Tuning an antibody Fv against a Mycobacteriaceae head-to-tail connector protein

The target is the head-to-tail connector protein from Mycobacteriaceae: MAKYTVVKPIAVTVGEGKNAAVKHFSRPGTVVELDDKAAAPLVEAGRVKAAPAPAERPKARPRTEGDAEG

The starting Fv, numbered sequentially along each chain, is: VH: QVQLQQSGPGLVKPSQTLSLTCAISGDSILTFGVEWNWIRQSPSRGLEWLGRIVKLSPLVNDYALSVKSRITINPDTSKNQFSLQLNSVTPEDTAVYYCARLSFYDDKWRFIWGQGTLVTVSS VL: DIQMTQSPSSLSASVGDRVTITCRASQTVDDDLAWYQQKPGKAPKLLIYAADTLQSGVPSRFSGSGSGTDFTLTISSLQPEDFATYYCQQYLTRWTFGQGTKVEIK

The predicted pose of the binder on its target:
């Protein structure tokens, strides 16, 4: 499970087994949590992208240049 | 151009299974993210969504809670169709039944409805 | 399930009138809201999707507005062919429909 930002409308499965349902996220900029298997086809199609890393954490130099964080 | 053609019997006896089919032209039942729905409409209950099947890896069924114990929606990929089966029907299941397509990927054909099939549940 | 409540249940209006129909959701549906027109014996016809986007081929006198829980369909100048029943529908998750608004010509 990781966070993704919606770029274009998506449909995803929420819940499991007999309780599974389909939910839509249509608004660009919406942040959703997806497991890697659900996210992969959406990333490939350009419909979601990885959410930015939180700004609260590191003692390292300021970000936005050269960092390889997803 | 995407079109939906419905077929199935218009009369079903109580306690039997209602079975309808929706044939798809201009699209595939396996198109990723396209949702294939069943809806019904009666004077007493209005428009009522019954469920859908959608290809999301894997194919997913999603059913209305009110009919979940009695409903099955199946694909037939060789015929490019999907079906509705509703078990143990009563006269309260009398309605016009519609299939419908929803896609966020088509700018022109986002919502498409079949022509409707009146099903009467009666002795 | 998300309940959709339309208001009014029916109305009578004259040709040329501005008609407004409202739809309220029991919880947010974001912008995943559609409006349909239905005439007797026919399937519902899509007018508006994504709350405010006019479907191709629908006259520009139809417009939609709102977001979240409160939505409005407006017919700016009612025409004789607009005599019909109108429905809102959320499609954020499992679809639910409003109970309908019957528009009658005086």
């Amino acid at each position: 499970m990781a966070k993704y930002t919606v770029v274009k409308p998506i449909a995803v499965t929420v819940g499991e087994g007999k309780n599974a349902a389909v939910k839509h996220f249509s608004r660009p900029g919406t942040v959703v949590e997806l497991d890697d298997k659900a996210a992969a086809p959406l990333v490939e199609a350009g419909r979601v992208k990885a959410a930015p890393a939180p700004a609260e954490r590191p003692k390292a130099r300021p970000r936005t240049e050269g960092d390889a964080e997803g | 151009q995407v079109q939906l053609q419905q077929s199935g019997p218009g009369l079903v006896k109580p306690s039997q299974t209602l079975s309808l089919t929706c044939a798809i032209s201009g699209d595939s039942i396996l198109t990723f993210g396209v949702e294939w729905n069943w809806i019904r409409q009666s004077p007493s209950r209005g428009l009522e969504w019954l469920g859908r099947i959608v290809k999301l890896s894997p194919l997913v069924n999603d059913y209305a809670l009110s009919v979940k114990s009695r409903i099955t929606i199946n694909p037939d990929t060789s015929k490019n169709q999907f079906s509705l089966q509703l078990n143990s029907v009563t006269p309260e299941d009398t309605a016009v039944y519609y299939c419908a397509r929803l896609s966020f990927y088509d700018d022109k054909w986002r919502f498409i409805w079949g022509q409707g099939t009146l099903v009467t549940v009666s002795s | 399930d998300i309940q959709m409540t339309q208001s009014p249940s029916s109305l009578s209006a004259s040709v040329g009138d501005r008609v407004t129909i409202t739809c309220r959701a029991s919880q947010t549906v974001d912008d995943d809201l559609a409006w349909y027109q239905q005439k007797p014996g026919k399937a519902p016809k899509l007018l508006i999707y994504a709350a405010d986007t006019l479907q191709s081929g629908v006259p520009s006198r139809f417009s939609g507005s709102g977001s979240g829980t409160d939505f409005t369909l407006t017919i700016s100048s009612l025409q004789p062919e607009d005599f019909a029943t109108y429905y809102c529908q959320q499609y954020l998750t499992r679809w639910t429909f409003g109970q309908g608004t019957k528009v009658e010509i005086k």

All structures and binding effects here are computed predictions, so please don't take them as experimental results.

1. The first variant combines heavy-chain Tyr105Asp and light-chain Leu92Asp. In the starting design, our initial reference, Tyr105 rests against target Arg47, while Leu92 lies along target Lys23 and hydrogen-bonds through its backbone to target His24. The predicted effect on binding is a probable improvement. Asp92 keeps the backbone pairing and forms a salt bridge with Lys23, whereas Asp105 has no steady partner. Elsewhere, light-chain contacts with target Arg27 drop out. Matching the lysine's charge plausibly helps, though either replacement could be responsible. Both carry forward into the new reference.

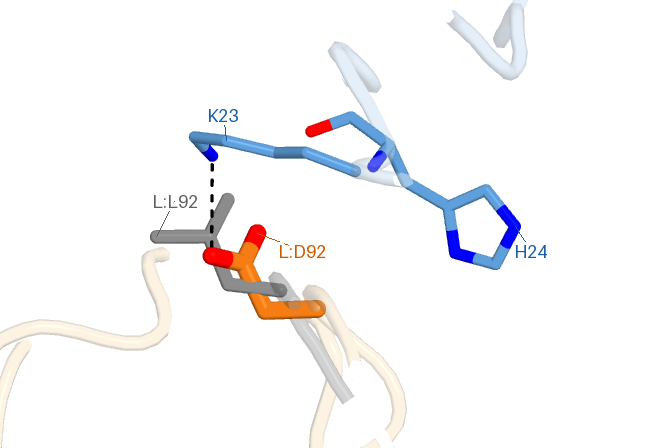
Light-chain Leu92Asp beside target Lys23 and His24, with the old side chain gray, the new one orange and target residues blue. The close-ups each come from a single predicted structure, whose polar contacts are dashed; the discussion ignores those that don't recur across predictions.

2. Next come light-chain Tyr91Glu and Arg94Phe. The Tyr91 backbone hydrogen-bonds to target His24, and Arg94 bonds to the backbone of target Ala20 while touching Ala21. Against the reference, modelled binding is far weaker. Glu91 only grazes target His24 and Ser26, and Phe94 retains just the Ala21 contact. Heavy-chain Arg52 and light-chain Asp32 also lose their hydrogen bonds to the target, suggesting a wider disturbance of the polar network.

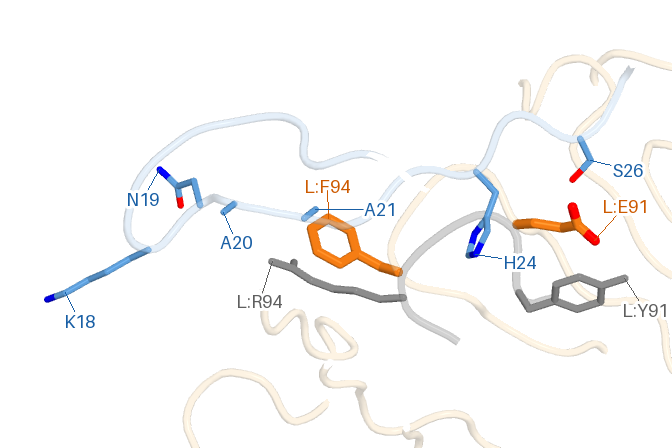
Light-chain Arg94Phe and Tyr91Glu with target Ala20, Ala21, His24 and Ser26.

3. This variant pairs heavy-chain Arg52Met with light-chain Asp32Lys. Arg52 touches target Val22 and hydrogen-bonds to its backbone, and Asp32 bonds to target Ser26. With these replacements, the Fv is predicted to bind about as strongly as before, and the reference stands. Met52 keeps only the nonpolar contact, while Lys32 still bonds to Ser26 and also leans on target His24. Both sites may be tolerant, or a gain may offset a loss.

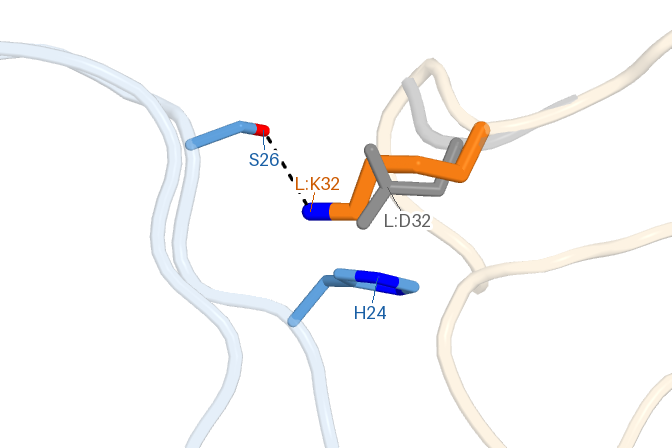
Light-chain Asp32Lys with target His24 and Ser26.

4. Heavy-chain Val60Leu and Leu102Ile change residues that only brush the target, Val60 at Thr13 and Val22, and Leu102 at His24. Taken together, they appear to disfavor binding in the model. Leu60 settles against target Thr13, Ala21 and Val22, but Ile102 makes no steady contact and light-chain Arg94 leaves Ala21. Branching close to the backbone may suit position 102 poorly, although the contacts alone don't explain the decline.

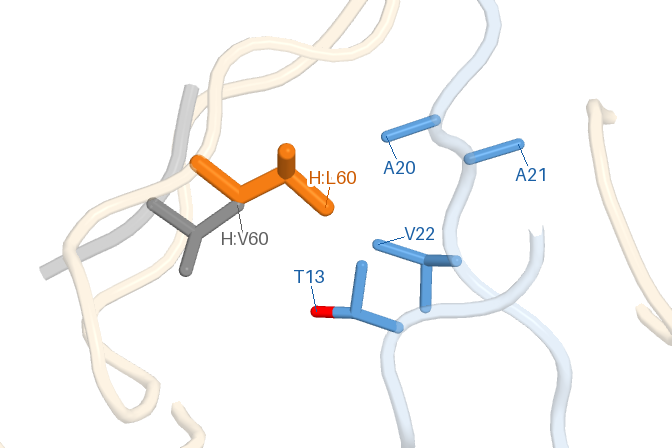
Heavy-chain Val60Leu with target Thr13, Ala20, Ala21 and Val22.

5. Heavy-chain Leu102Phe and light-chain Tyr91Asn both sit by target His24, which Leu102 grazes and Tyr91 bonds through its backbone. The prediction for this pair is a probable improvement. Phe102 now lies against the histidine, and Asn91 adds a side-chain hydrogen bond to it. Heavy-chain Phe104 gains target Ile10 and His24, and heavy-chain Asp106 forms a salt bridge with target Lys8, while heavy-chain Trp109 withdraws. An imidazole ring welcomes both aromatic and polar partners, which likely explains the gain. Both replacements join the reference.

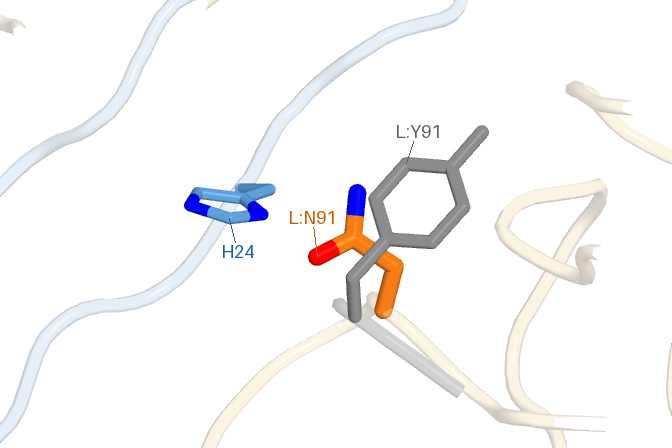
Light-chain Tyr91Asn with target His24.

6. Heavy-chain Asp106Asn and light-chain Asp32Asn turn acids into amides. Asp106 has the salt bridge to target Lys8 and a backbone hydrogen bond to target Arg47, and Asp32 bonds to target Ser26. Relative to the reference, computed binding is weaker. Asn32 keeps its bond, but Asn106 loses steady contact and heavy-chain Phe104 leaves target Ile10. The missing charge at 106 is the likelier cause, since an amide cannot form a salt bridge.

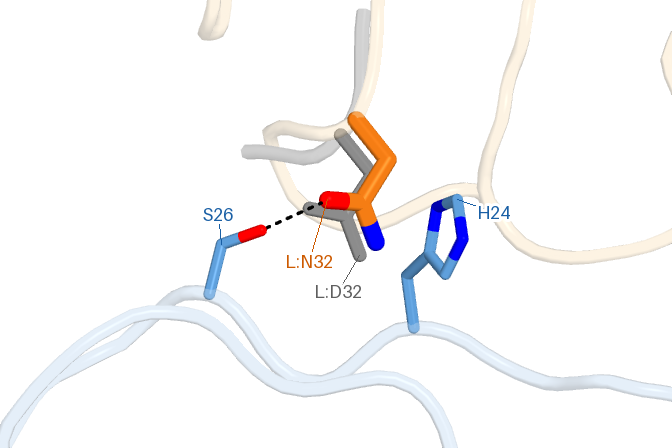
Light-chain Asp32Asn with target His24 and Ser26.

7. Here the replacements are heavy-chain Phe104Tyr and light-chain Asp92Gln. Phe104 sits against target Pro9, Ile10 and His24, and Asp92 pairs with target Lys23 and the His24 backbone. Bearing both, the Fv binds with essentially unchanged predicted strength, so neither is kept. Tyr104 preserves the ring contacts and adds a hydrogen bond to His24. Gln92 touches Lys23 without a salt bridge, and light-chain Asn91 and Thr93 lose their hydrogen bonds to the target. Gains and losses may cancel.

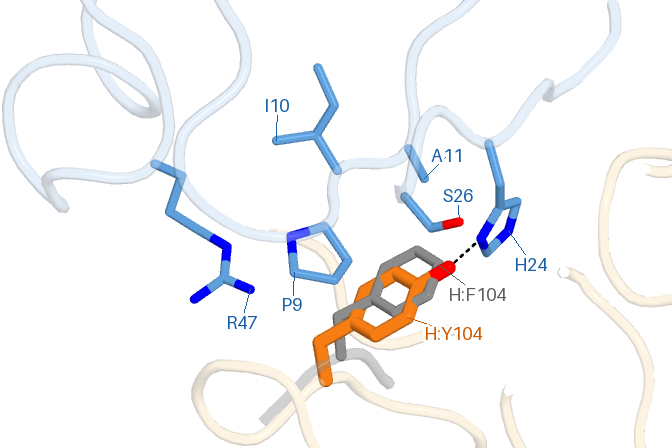
Heavy-chain Phe104Tyr with target Pro9, Ile10, His24 and nearby residues.

8. Heavy-chain Leu56Gly and Phe102Trp alter the leucine covering target Ala11 and Val12 and the ring against target His24. As a pair, they appear to disfavor binding heavily in the model. The complex cannot be placed reliably, so there are no new contacts to interpret. Glycine removes a hydrophobic side chain and tryptophan might crowd the histidine, but both explanations are conjecture.

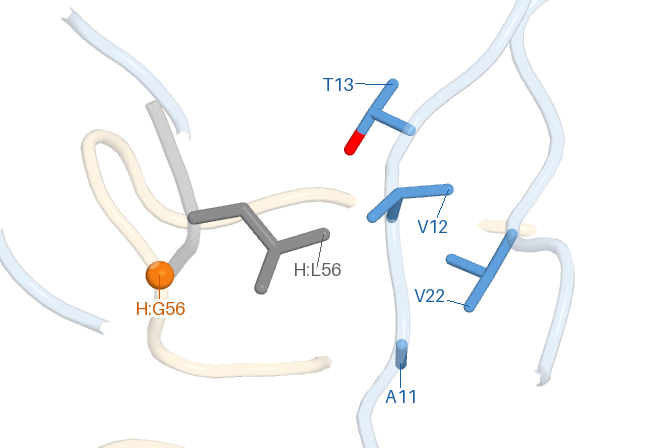
Heavy-chain Leu56Gly with target Ala11, Val12, Thr13 and Val22.

9. Heavy-chain Phe102Met comes with light-chain Trp95Leu. Phe102 presses against target His24, which Trp95 only skims. The predicted effect is a probable impairment, and a large one. Neither new residue holds a steady contact, heavy-chain Phe104 shifts from target Ile10 and His24 toward Lys8 and Arg47, and the heavy-chain Asp106 salt bridge disappears. One or both of the original aromatic rings may help hold the CDR-H3 loop around the histidine.

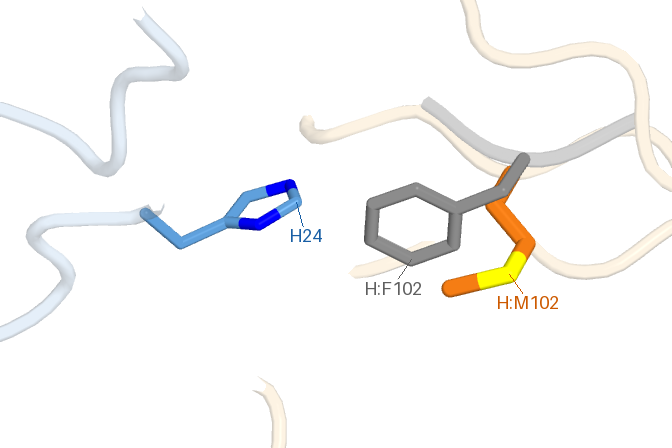
Heavy-chain Phe102Met with target His24.

10. Heavy-chain Phe102Ile and Asp106Glu change the ring on target His24 and the acid that engages target Lys8 and Arg47. Compared with the reference, predicted binding is much weaker. Neither new side chain stays on the target, and heavy-chain Phe104 again leaves target Ile10 and His24. Glutamate keeps the charge but not the salt bridge, so side-chain reach or loop shape probably matters too.

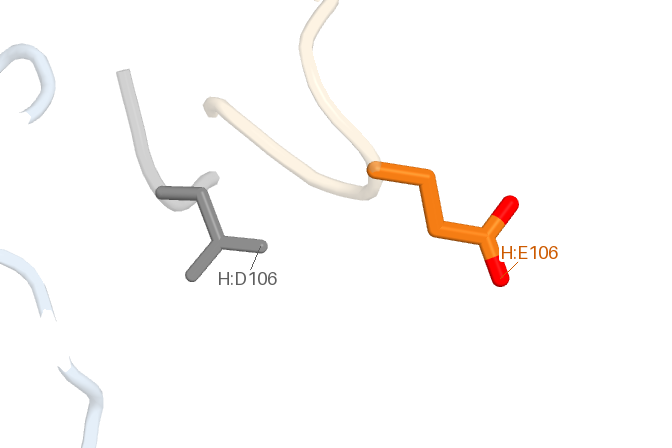
Heavy-chain Asp106Glu, with the old binder laid onto the new pose and no target residue close enough to draw.

11. This variant carries heavy-chain Leu56Val and light-chain Asp32Gly. Leu56 spans target Ala11 and Val12, and Asp32 hydrogen-bonds to target Ser26. So modified, the Fv is expected to bind less strongly. Val56 reaches only Ala11, and Gly32 has no lasting contact. With the other contacts intact, the simplest reading is that one or both residues are now too short.

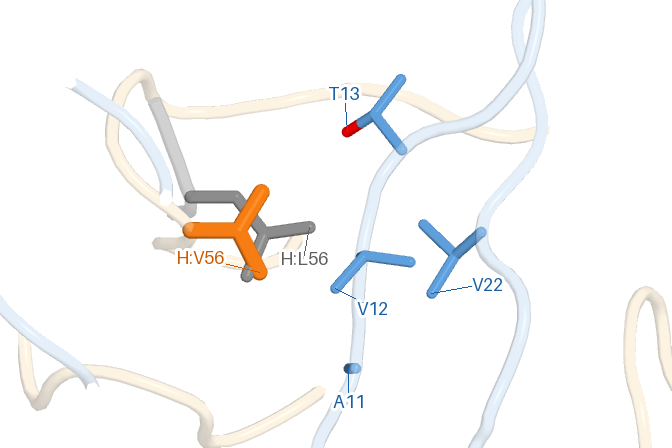
Heavy-chain Leu56Val with target Ala11, Val12, Thr13 and Val22.

12. Heavy-chain Phe32Ile and Asp106Trp are next. Phe32 lies on target Pro41 and Leu42 in a helix, while Asp106 engages target Lys8 and Arg47. Together, the replacements appear to reduce modelled binding. Ile32 loses the helix, and Trp106 keeps the backbone bond to Arg47 but merely rests against Lys8. The lost hydrophobic patch and the lost charge pair could each contribute.

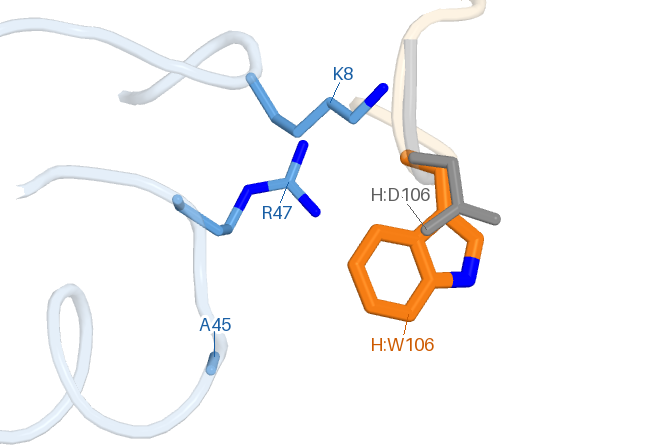
Heavy-chain Asp106Trp with target Lys8, Ala45 and Arg47.

13. Heavy-chain Arg52His is combined with light-chain Asn91Tyr. Arg52 bonds to the backbone of target Val22, and Asn91 bonds to target His24 through both backbone and side chain. The model points to a probable impairment of large size. His52 touches Val22 without the bond, and Tyr91 trades the side-chain bond to His24 for one to target Ser26. Heavy-chain Phe104 leaves target Ile10 and His24, perhaps displaced by the tyrosine now against the histidine, though His52 may share the blame.

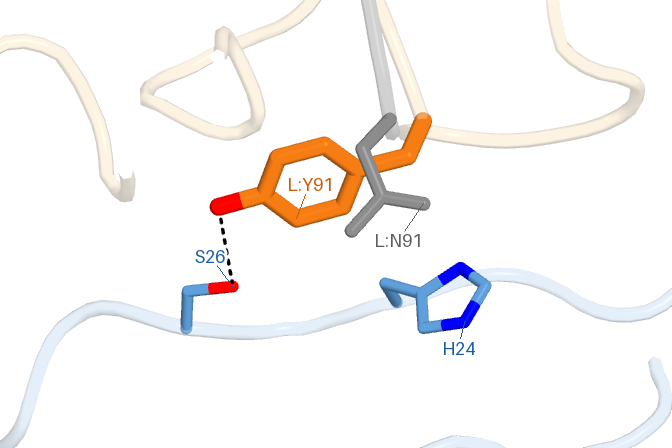
Light-chain Asn91Tyr with target His24 and Ser26.

14. Heavy-chain Phe102Leu and light-chain Asp92His replace the ring on target His24 and the acid paired with target Lys23. Set against the reference, computed binding is weaker. Leu102 hardly reaches His24, and His92 keeps the backbone pairing and adds a bond to the target His24 backbone, but forms no salt bridge. Heavy-chain Phe104 slips off target Ile10 and His24, as it does with methionine or isoleucine at 102, suggesting that Phe102 supports its neighbor.

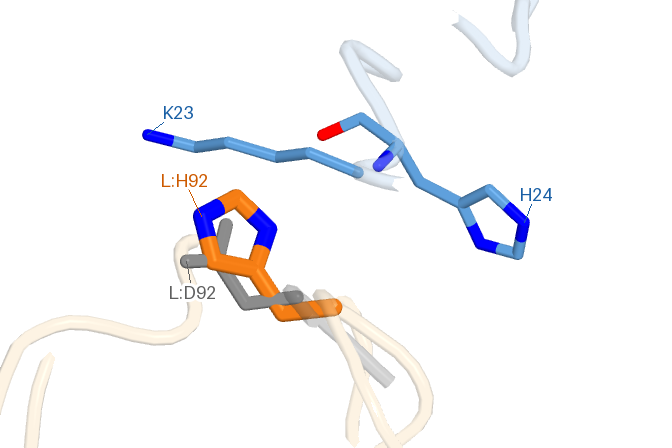
Light-chain Asp92His with target Lys23 and His24.

15. Heavy-chain Val60Thr and Asp106Pro involve a residue that skims target Thr13 and Val22 and the partner of target Lys8 and Arg47. Carrying them, the Fv is predicted to bind far less strongly. Thr60 gains a hydrogen bond to Thr13, but Pro106 only grazes Arg47. Target His24 also loses heavy-chain Phe102 and the side-chain bond from light-chain Asn91. Proline has no charge or backbone NH and restricts the chain, so it plausibly distorts the loop.

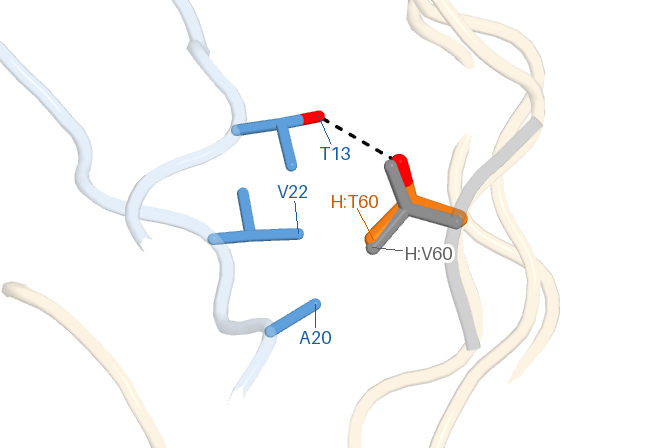
Heavy-chain Val60Thr with target Thr13, Ala20 and Val22.

16. Heavy-chain Phe104Trp and Asp106Gly change the ring over target Pro9, Ile10 and His24, and the acid at target Lys8 and Arg47. In combination, they appear to cut predicted binding sharply. Trp104 lies against Lys8, Pro9 and Arg47, and Gly106 offers only a backbone bond to Lys8. The larger ring may not fit beside the histidine, and glycine may loosen the loop as well as removing the salt bridge.

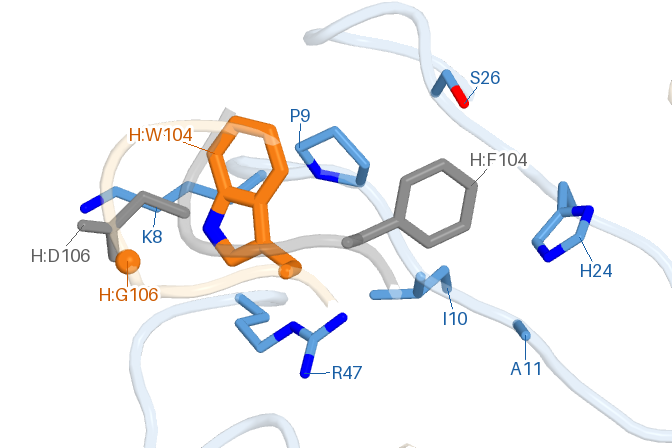
Heavy-chain Phe104Trp and Asp106Gly with target Lys8, Pro9, Ile10, His24 and Arg47.

17. Heavy-chain Leu56Val is paired with heavy-chain Phe104Tyr. Leu56 covers target Ala11 and Val12, and Phe104 covers target Pro9, Ile10 and His24. The prediction is a probable impairment. Val56 just brushes target Ala11 and Thr13. Tyr104 keeps the ring contacts without the hydrogen bond seen in variant 7, while His24 loses heavy-chain Phe102 and the light-chain Asn91 side-chain bond. Given variant 11, the shorter valine is a reasonable suspect, but it is never tested alone.

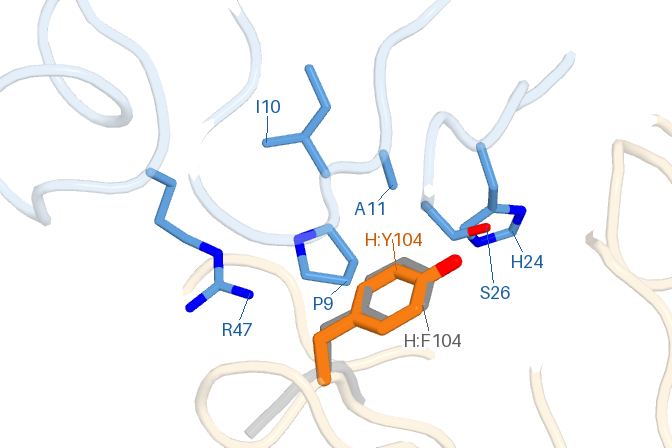
Heavy-chain Phe104Tyr with target Pro9, Ile10, Ala11, His24, Ser26 and Arg47.

The best design overall is variant 5, which is predicted to bind far better than the start. It carries heavy-chain Leu102Phe and Tyr105Asp with light-chain Tyr91Asn and Leu92Asp.

Its sequence is: VH: QVQLQQSGPGLVKPSQTLSLTCAISGDSILTFGVEWNWIRQSPSRGLEWLGRIVKLSPLVNDYALSVKSRITINPDTSKNQFSLQLNSVTPEDTAVYYCARFSFDDDKWRFIWGQGTLVTVSS VL: DIQMTQSPSSLSASVGDRVTITCRASQTVDDDLAWYQQKPGKAPKLLIYAADTLQSGVPSRFSGSGSGTDFTLTISSLQPEDFATYYCQQNDTRWTFGQGTKVEIK

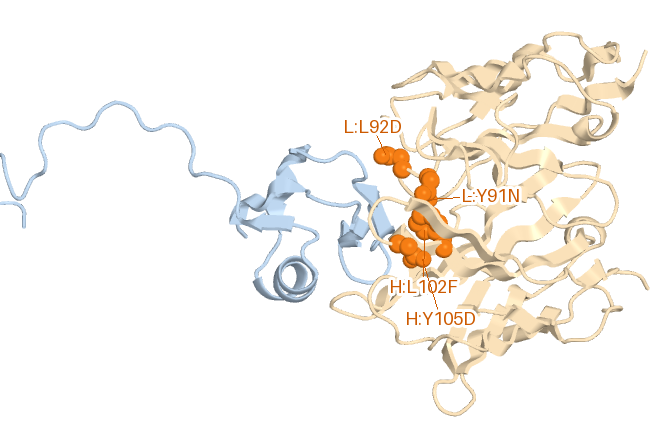
The whole final complex, with the target pale blue, the binder pale orange and side chains that differ from the start as orange spheres.

So what does this target want? Since replacements always come in pairs, individual preferences are inferences. The predictions chiefly favor surrounding target His24 with phenylalanines at heavy-chain 102 and 104 and a small hydrogen-bonding asparagine at light-chain 91, alongside the untested heavy-chain Glu35. Tyrosine at 104 may be tolerated but shows no advantage. They also favor aspartates at light-chain 92 and heavy-chain 106, facing target Lys23 and Lys8 respectively.

Around that core, the favored design has hydrophobic side chains with enough reach: heavy-chain Leu56 for target Ala11 and Val12, and heavy-chain Phe32 for target Pro41 and Leu42. Polar residues complete it, with heavy-chain Arg52 and Asp62 and light-chain Thr93 bonding to the target Val22 backbone, and light-chain Asp32 to target Ser26.

The predictions argue against shortening those hydrophobic residues, exchanging heavy-chain Phe102 for an aliphatic or bulkier side chain, or replacing heavy-chain Asp106, even conservatively. Extra contacts at heavy-chain 60 do not rescue variants that also weaken the contacts around target His24.